# Substitutions in a nanobody designed against an Erysipelothrix PRD protein

The target is a PRD domain-containing protein from Erysipelothrix.

Target sequence: MEERLKVLRENNIIDQDVHDYCLNVYEGIIKREGLDSSAAEVLLTHLAMATQRIRNDDVVNAMDDFILDEIKMFADFERVQVLTTEILTDGVVEFPDSEMQFIWLHLSNVLRENGGDN

Starting nanobody, numbered sequentially along the chain: QVQLVESGGGLVQPGGSLRLSCVDSRSLGRYAELNWYRQAPGKERELVAALDYDGLLDYADSVKGRFTISRDNAKNTVYLQMRDLKPEDTAVYYCNLKLFLPSLPSPWGQGTQVTVSS

Folding the sequences together gives this model.
């Protein structure tokens, strides 16, 4: 996890404060919730890339409605929303809805792989 | 309903090249890891290459340096460029979208035959 963020920083793909933000999310939230996995590495890589994209004024298209509907039907969607809010609270940019929805997607994947059998 | 179509296979001599294509008619690549698999007769299907929307790449050790995965988002197409082909590369090649929502089906194509023979 830390090595992936270090590579992105060393290649100037993300700024130092974006790197530090994502590392704090890993150490403070991902580890606390017991979600450290390969899916969590994908989430954190996406978080880093999305944060840098937003800083650079790059726009992503809104998520397709049928994907968004499927995310909202996830039994644990309330936990997805709570964790996403916590992740973004200390962020270095303000996430537009279009980028927040992709955080929901990746975090849904993380939760389903680490305990989605409920 | 089939959502992925592979093409570009054929018969080629050792040392030759082929470019495989996979068209995703539903444009689901933003929500998925795009994978190329292959299956030789009597063998299990094996992962060859993977690409996600943020640009993360993975290759099987047996094809590193010889195969390149890429995509053209305007055409909803993923490519597998194969160079320096060997008889052991003979297989049916399949593309697959592994959606980040495991509750949705991850579609497979019909496959395209690659035969490397003198």
């Amino acid at each position: 996890m830390e090595e992936r963020l270090k590579v992105l920083r060393e290649n100037n793909i993300i700024d130092q404060d974006v790197h530090d933000y994502c590392l704090n999310v890993y150490e403070g939230i991902i580890k606390r919730e017991g979600l450290d996995s390969s899916a969590a590495e994908v989430l954190l890589t996406h978080l880093a890339m999305a944060t840098q994209r937003i800083r650079n004024d790059d726009v992503v298209n809104a998520m397709d409605d049928f994907i968004l509907d499927e995310i909202k039907m996830f039994a644990d969607f309330e936990r997805v929303q709570v964790l996403t809010t916590e992740i973004l609270t200390d962020g270095v940019v303000e996430f537009p809805d279009s980028e927040m929805q992709f955080i929901w997607l990746h975090l849904s994947n993380v939760l389903r792989e680490n305990g989605g059998d409920n | 309903q089939v959502q992925l179509v592979e093409s570009g296979g054929g018969l080629v001599q050792p040392g030759g090249s082929l470019r495989l294509s996979c068209v995703d008619s539903r444009s689901l690549g933003r929500y998925a890891e795009l994978n190329w698999y292959r299956q030789a007769p009597g063998k299990e299907r094996e992962l060859v290459a993977a690409l996600d929307y943020d640009g993360l790449l993975d290759y099987a050790d047996s094809v590193k340096g010889r195969f390149t995965i890429s995509r053209d988002n305007a055409k909803n197409t993923v490519y597998l460029q194969m160079r320096d082909l060997k008889p052991e590369d003979t297989a049916v090649y399949y593309c697959n979208l592994k959606l980040f929502l495991p509750s949705l089906p991850s579609p497979w194509g019909q496959g395209t035959q690659v035969t490397v023979s003198s």

All structures and effects described here are computed with a predictive model, and real binding may differ.

Step 1. R26->H + Y31->L, both in CDR1. R26 only grazes the target's F66, whereas Y31 packs against target M63, D64, I67, F102 and L105 and hydrogen-bonds to D64, including its backbone. The pair scores far below the starting design. The model no longer places the nanobody with confidence. I suspect Y31, since leucine has neither the broad ring nor the hydroxyl, though the substitutions are not tested separately.

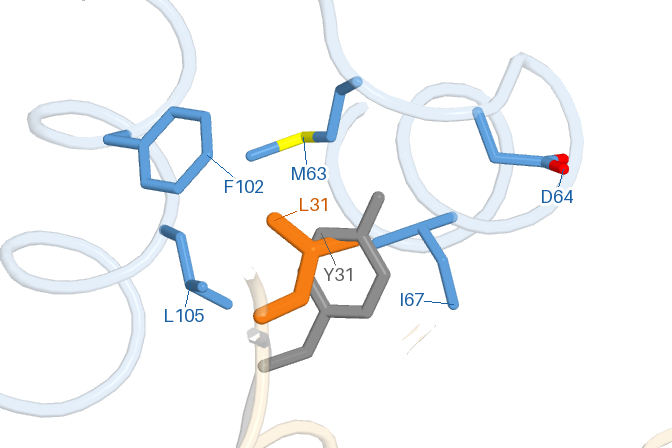
Y31->L beside target M63, D64, I67, F102 and L105, with the old side chain gray, the new one orange and target residues blue. These views use one predicted model apiece and draw its polar contacts as dashes; some don't hold up in repeat predictions, and the text doesn't count them.

Step 2. L34->T + L101->V. L34 in CDR1 has no stable contact with the target, while L101 in CDR3 lies against the target's I67, E70, I71 and L105. Predicted binding is essentially unchanged, and the starting design stays. Of those partners the shorter valine keeps only I67, and T34 touches nothing consistently. Leucine's full reach seems dispensable at 101.

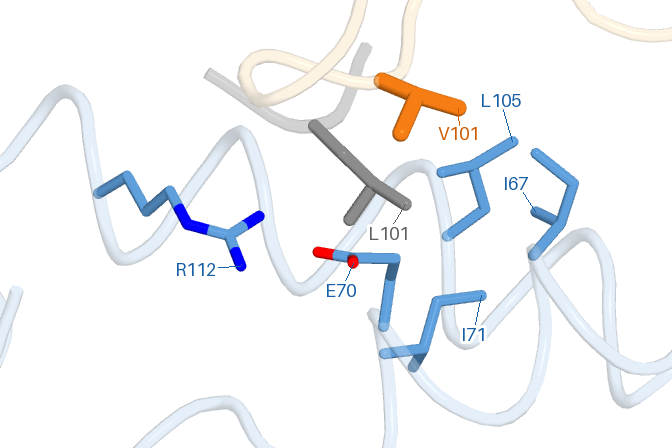
L101->V with target I67, E70, I71, L105 and R112.

Step 3. E33->I + L101->V. E33 in CDR1 makes no lasting contact, and L101 again starts against target I67, E70, I71 and L105. This combination is predicted to boost binding and becomes the best design so far. I33 brushes the target's V42, V101 rests on its E70, and the nanobody's L104 picks up target F66. Since the valine also appears in the neutral step 2, the gain may come from removing a charge near hydrophobic V42.

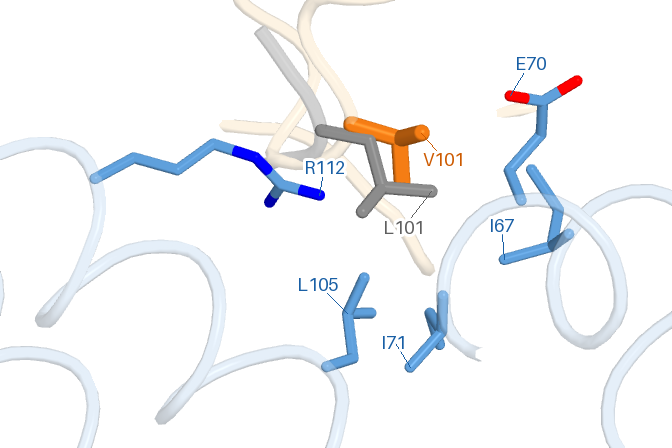
L101->V among target I67, E70, I71, L105 and R112.

Step 4. G55->S + F100->V. G55 in CDR2 is not in steady contact, but F100 in CDR3 covers the target's V42, L105, H106 and N109, and its backbone hydrogen-bonds to target R112. The variant scores far below the best design so far. V100 reaches only L105, and S55 just skims target M49. Valine is probably too small to span the helical surface the ring covers, although losing glycine's flexibility may contribute.

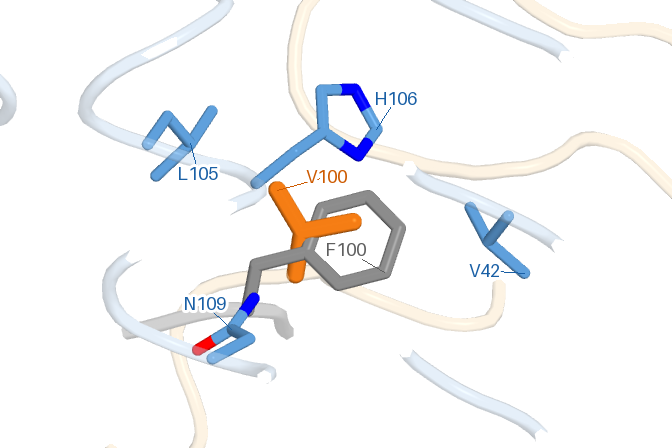
F100->V facing target V42, L105, H106 and N109.

Step 5. R30->H + L56->I. R30 in CDR1 hydrogen-bonds to the backbone of the target's N61 and A62 and packs against its F102. L56 in CDR2 touches target R4 and V42. The change is computed to be strongly unfavorable. H30 loses the hydrogen bonds and scarcely meets F102, while I56 shifts to target T45. Histidine likely lacks the length to carry a donor to that loop's carbonyls.

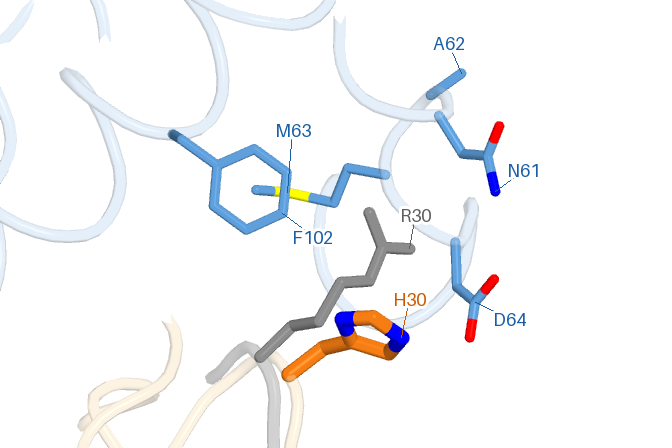
R30->H near target N61, A62, M63, D64 and F102.

Step 6. D54->Y + L57->D, both in CDR2. D54 hydrogen-bonds to the target's H46, packs against H46 and M49, and forms a salt bridge with its R53. L57 lightly touches target R4. Together the substitutions are predicted to diminish binding. Y54 is well connected, hydrogen-bonding to target R4, H46 and R53 and packing on T45, H46 and M49, while D57 makes no stable contact. The extra contacts apparently do not replace the charge pair.

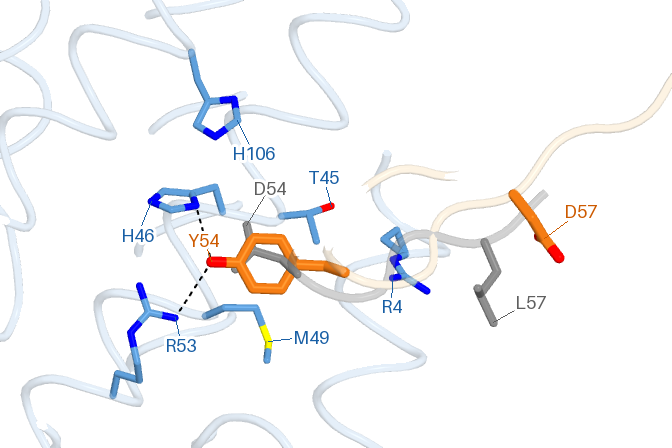
D54->Y + L57->D with target R4, T45, H46, M49, R53 and H106.

Step 7. Y31->K + S103->L. Y31 sits among the target's M63, D64, I67, F102 and L105, and S103 in CDR3 hydrogen-bonds to target E70. Predicted binding falls sharply. As in step 1, no reliable pose emerges. Lysine might in principle pair with D64, but it is a poor replacement for a ring in mostly hydrophobic surroundings, and leucine also removes the hydroxyl at 103.

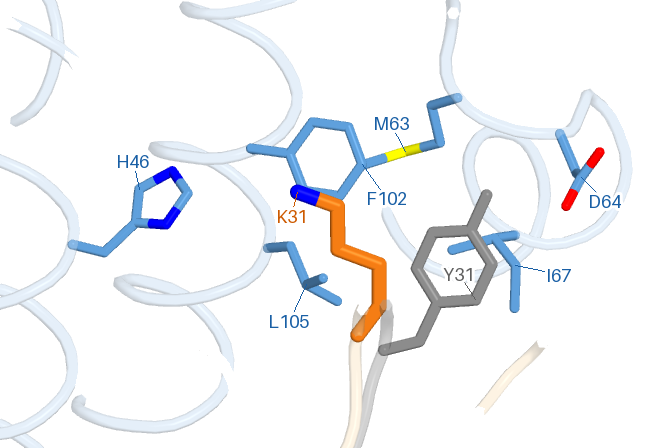
Y31->K laid onto the earlier design's pose, with target H46, M63, D64, I67, F102 and L105.

Step 8. L28->I + D54->V. L28 in CDR1 leans on the target's F66, and D54 engages target H46, M49 and R53. The result scores well below the best design so far, by a large margin. I28 keeps F66, and V54 still packs against H46 and M49, but the hydrogen bond and salt bridge are gone. That points to the missing carboxylate as the likelier cause.

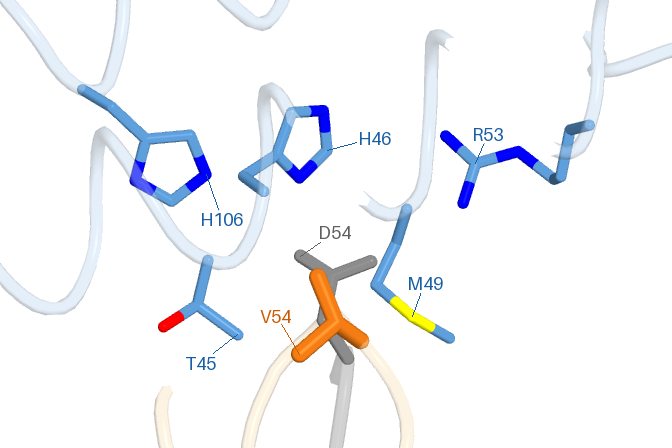
D54->V beside target T45, H46, M49, R53 and H106.

Step 9. I33->Y + S103->Y. I33 is at the edge of contact with the target's V42, and S103 hydrogen-bonds to its E70. These are computed to be very unfavorable. Y33 packs against V42, while Y103 loses the hydrogen bond and only skirts target E70, F74 and R112. The nanobody's L104 also leaves target F66. Either ring may be too bulky for its place.

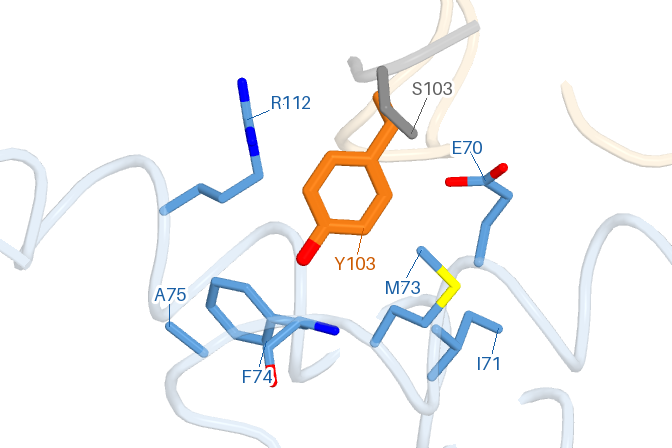
S103->Y near target E70, I71, F74 and R112.

Step 10. A32->G + S103->N. A32 in CDR1 has no regular target partner, and S103 has its hydrogen bond to target E70. The variant scores above the best design so far and replaces it. N103 barely meets E70, so that bond is evidently expendable, and G32 makes no steady contact. Elsewhere CDR3 rearranges: K98 forms a salt bridge with target E113, the L99 backbone bonds to target R112, and V101 gains target I67, while P102 and L104 lose some packing. The benefit is probably indirect, and I cannot assign it to either substitution.

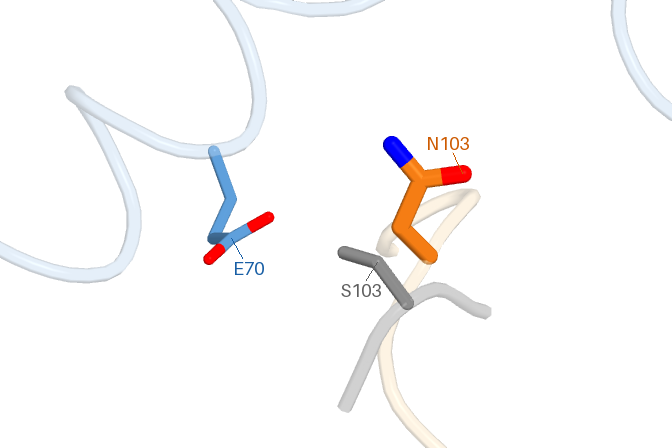
S103->N next to target E70.

Step 11. D54->R + L56->Y. In the current model D54 hydrogen-bonds to the target's H46 and packs against H46 and M49, and L56 rests on target T45. The pair is predicted to diminish binding. R54 leaves H46 for target R53 and V60, while Y56 moves to target R4. Putting a positive charge beside R53 is a plausible source of the penalty.

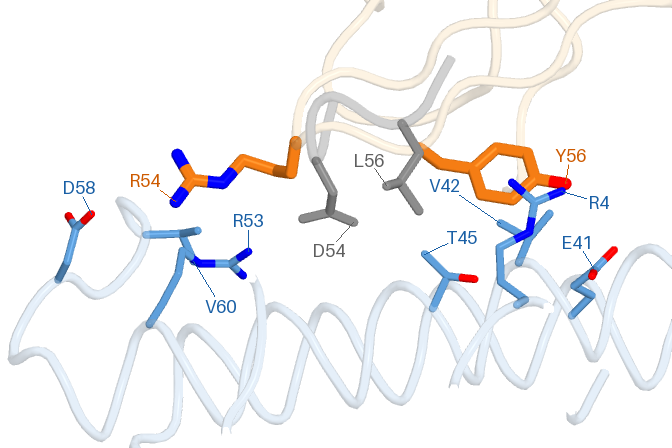
D54->R + L56->Y with target R4, T45, R53 and V60.

Step 12. D54->G + F100->P. D54 holds the target's H46 and M49, and F100 spans its V42, L105, H106 and N109. This scores far below the best design so far. G54 has only a glancing contact with target T45. P100 keeps L105 and N109 and bonds to target R112 through its backbone, but gives up V42 and H106. Both positions lose partners, so both may share the cost.

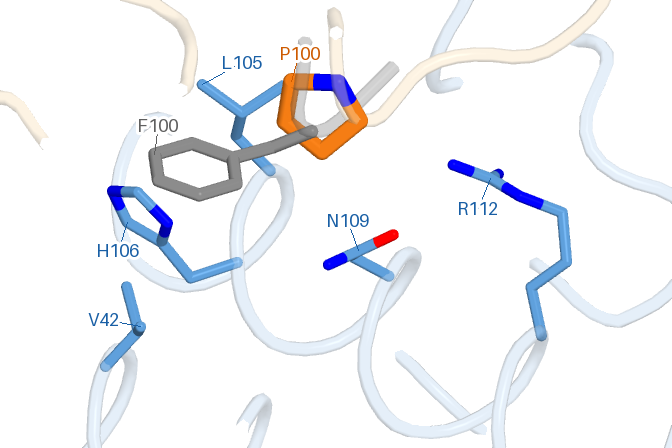
F100->P against target V42, L105, H106, N109 and R112.

Step 13. Y53->G + L57->T. Neither of these CDR2 residues is in steady contact with the target. The change is computed to be favorable, and this is now the best design so far. The new residues stay out of contact too, but the nanobody's L56 settles against target L8 and M49. The backbone bond to target R112 passes from L99 and V101 to F100. Smaller side chains may let CDR2 seat better, though direct contacts do not explain the gain.

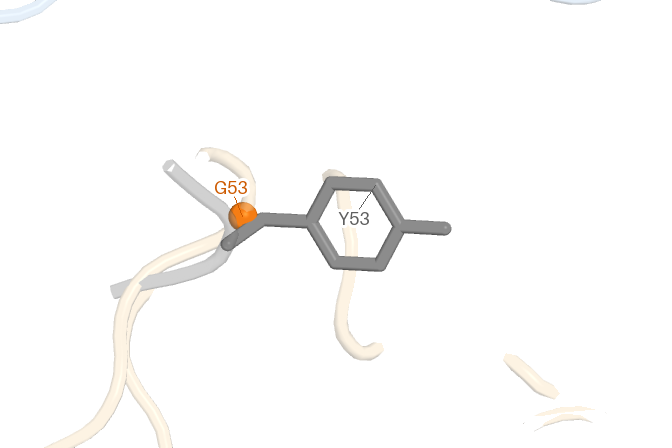
Y53->G, with no target residue close enough to be drawn.

Step 14. D58->E + F100->T. D58 in CDR2 just reaches the target's R4. F100 covers target V42, L105, H106 and N109, with its backbone bonded to R112. The model expects a large loss of binding. E58 behaves much like the aspartate, whereas T100 retains only N109. As with valine and proline, a small residue seems unable to stand in for the ring.

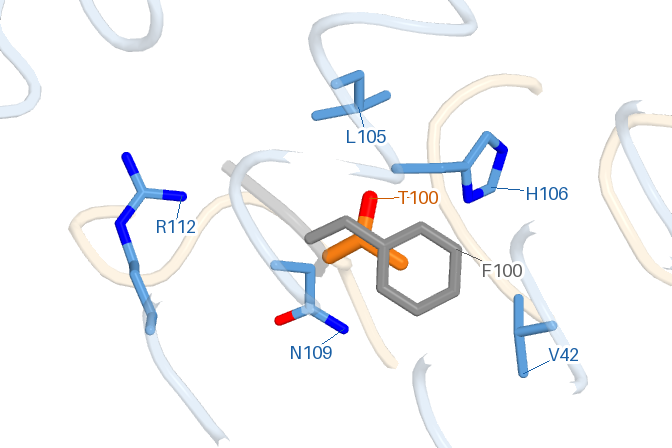
F100->T facing target V42, L105, H106, N109 and R112.

Step 15. Y31->Q + L104->N. Y31 has its usual target partners, M63, D64, I67, F102 and L105, while L104 in CDR3 grazes target I67. The outcome is computed to be strongly unfavorable. Q31 keeps M63, I67, F102 and the bond to the D64 backbone, but loses L105 and its other D64 contacts, and N104 drifts out of contact. The nanobody's R30 releases target N61 and A62, and its L28 leaves F66, suggesting that the tyrosine also positions the rest of CDR1.

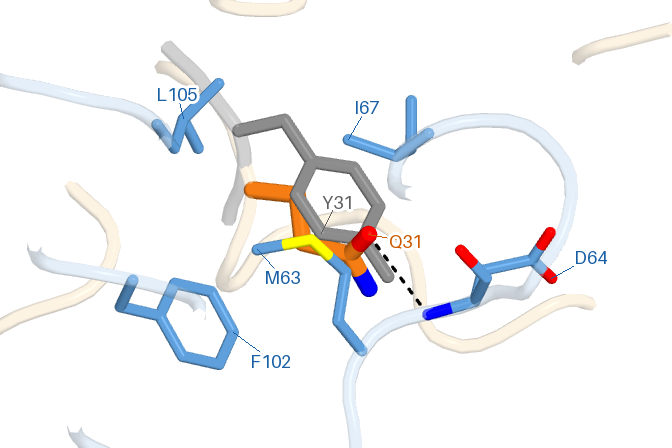
Y31->Q among target M63, D64, I67, F102 and L105.

Step 16. R26->S + L56->I. R26 is marginally in touch with the target's F66, and L56 packs against target L8 and M49. The variant scores level with the best design so far and is not kept. S26 has no stable contact, and I56 trades L8 for target T45 while keeping M49. This tolerance suggests that the losses in steps 1 and 5 come mainly from replacing Y31 and R30.

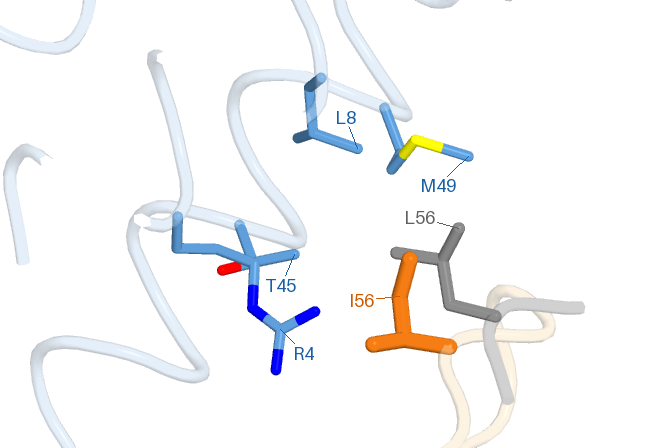
L56->I with target R4, L8, T45 and M49.

Step 17. D54->Y + N103->K. D54 contacts the target's H46 and M49 and is salt-bridged to its R53, while N103 sits loosely by target E70. The pair is predicted to diminish binding greatly. Y54 hydrogen-bonds to target H46 and H106 but has no link to R53, and K103 forms no salt bridge with E70. Losing the charge at 54 probably hurts again, and the long side chain at 103 may add to it.

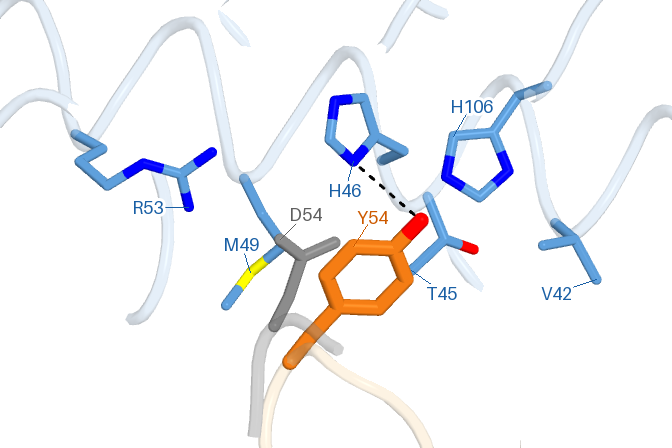
D54->Y near target H46, M49, R53 and H106.

Step 18. D54->E + P102->Q. D54 engages target H46, M49 and R53, and P102 in CDR3 packs against the target's E70, I71, F74 and R112. This scores below the best design so far. E54 preserves the aspartate's interactions, whereas Q102 keeps only R112. Proline's packing and rigidity are the more obvious loss, but the nanobody's L56 also leaves M49, so the longer acid may not be harmless.

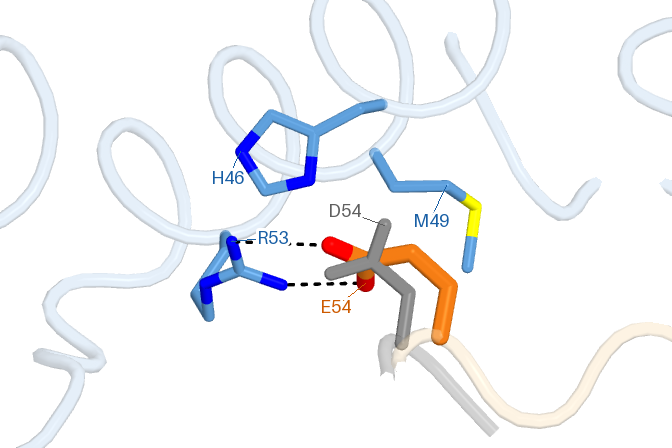
D54->E beside target H46, M49 and R53.

Step 19. D54->G + V101->L. D54 has the same hold on target H46, M49 and R53, and V101 touches the target's I67, E70 and L105. The combination is computed to be highly unfavorable. L101 adds target I71, but G54 only brushes target R4 and T45, and the nanobody's L56 loses L8 and M49. Since leucine and valine look comparable in step 2, the glycine is the likelier cause.

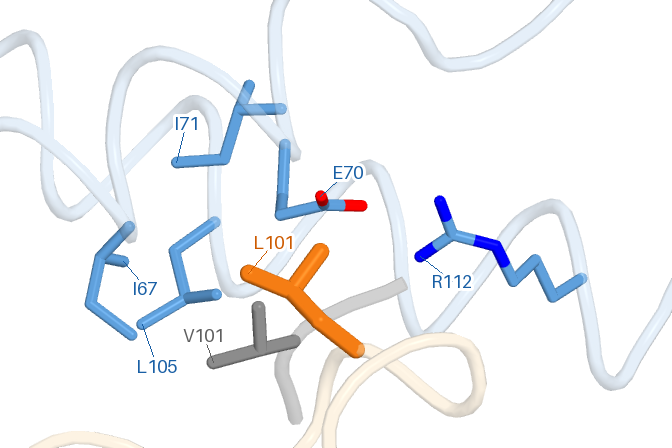
V101->L among target I67, E70, I71, L105 and R112.

The best design overall is the one from step 13. It carries A32->G + E33->I + Y53->G + L57->T + L101->V + S103->N, has a confidently modelled interface, and scores far above the start.

Final nanobody: QVQLVESGGGLVQPGGSLRLSCVDSRSLGRYGILNWYRQAPGKERELVAALDGDGLTDYADSVKGRFTISRDNAKNTVYLQMRDLKPEDTAVYYCNLKLFVPNLPSPWGQGTQVTVSS

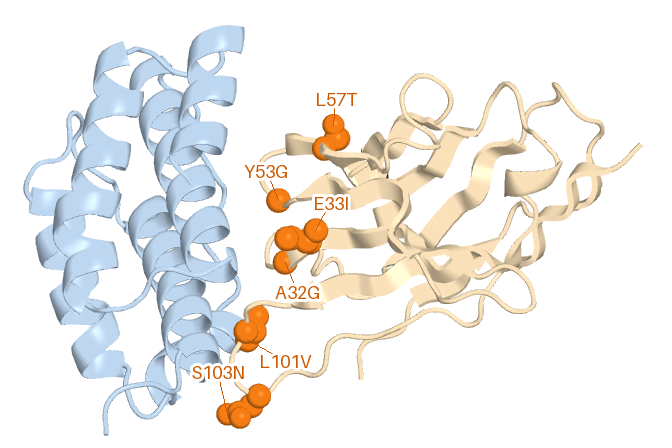
The final complex, with the target pale blue, the nanobody pale orange and the side chains that differ from the start as orange spheres.

For this target, the predictions favor keeping an anchor in each CDR. In CDR1, Y31 supplies a ring for the target's M63, I67, F102 and L105 along with hydrogen bonds to D64, and R30 supplies a long donor for the backbone of target N61 and A62. In CDR2, position 54 is best served by a short acid facing target H46 and R53, with an aliphatic residue at 56 against target M49. In CDR3, F100 provides a broad ring across target V42, L105, H106 and N109. It is supported by an aliphatic residue at 101, a proline at 102 against target I71 and F74, and K98 paired with target E113.

The predictions disfavor nonaromatic residues at 31 or 100, neutral or positive ones at 54, and large ones at 103, although every substitution was tested with a partner. The computed gains come mostly from smaller or uncharged side chains beside the anchors, often at positions with little target contact of their own.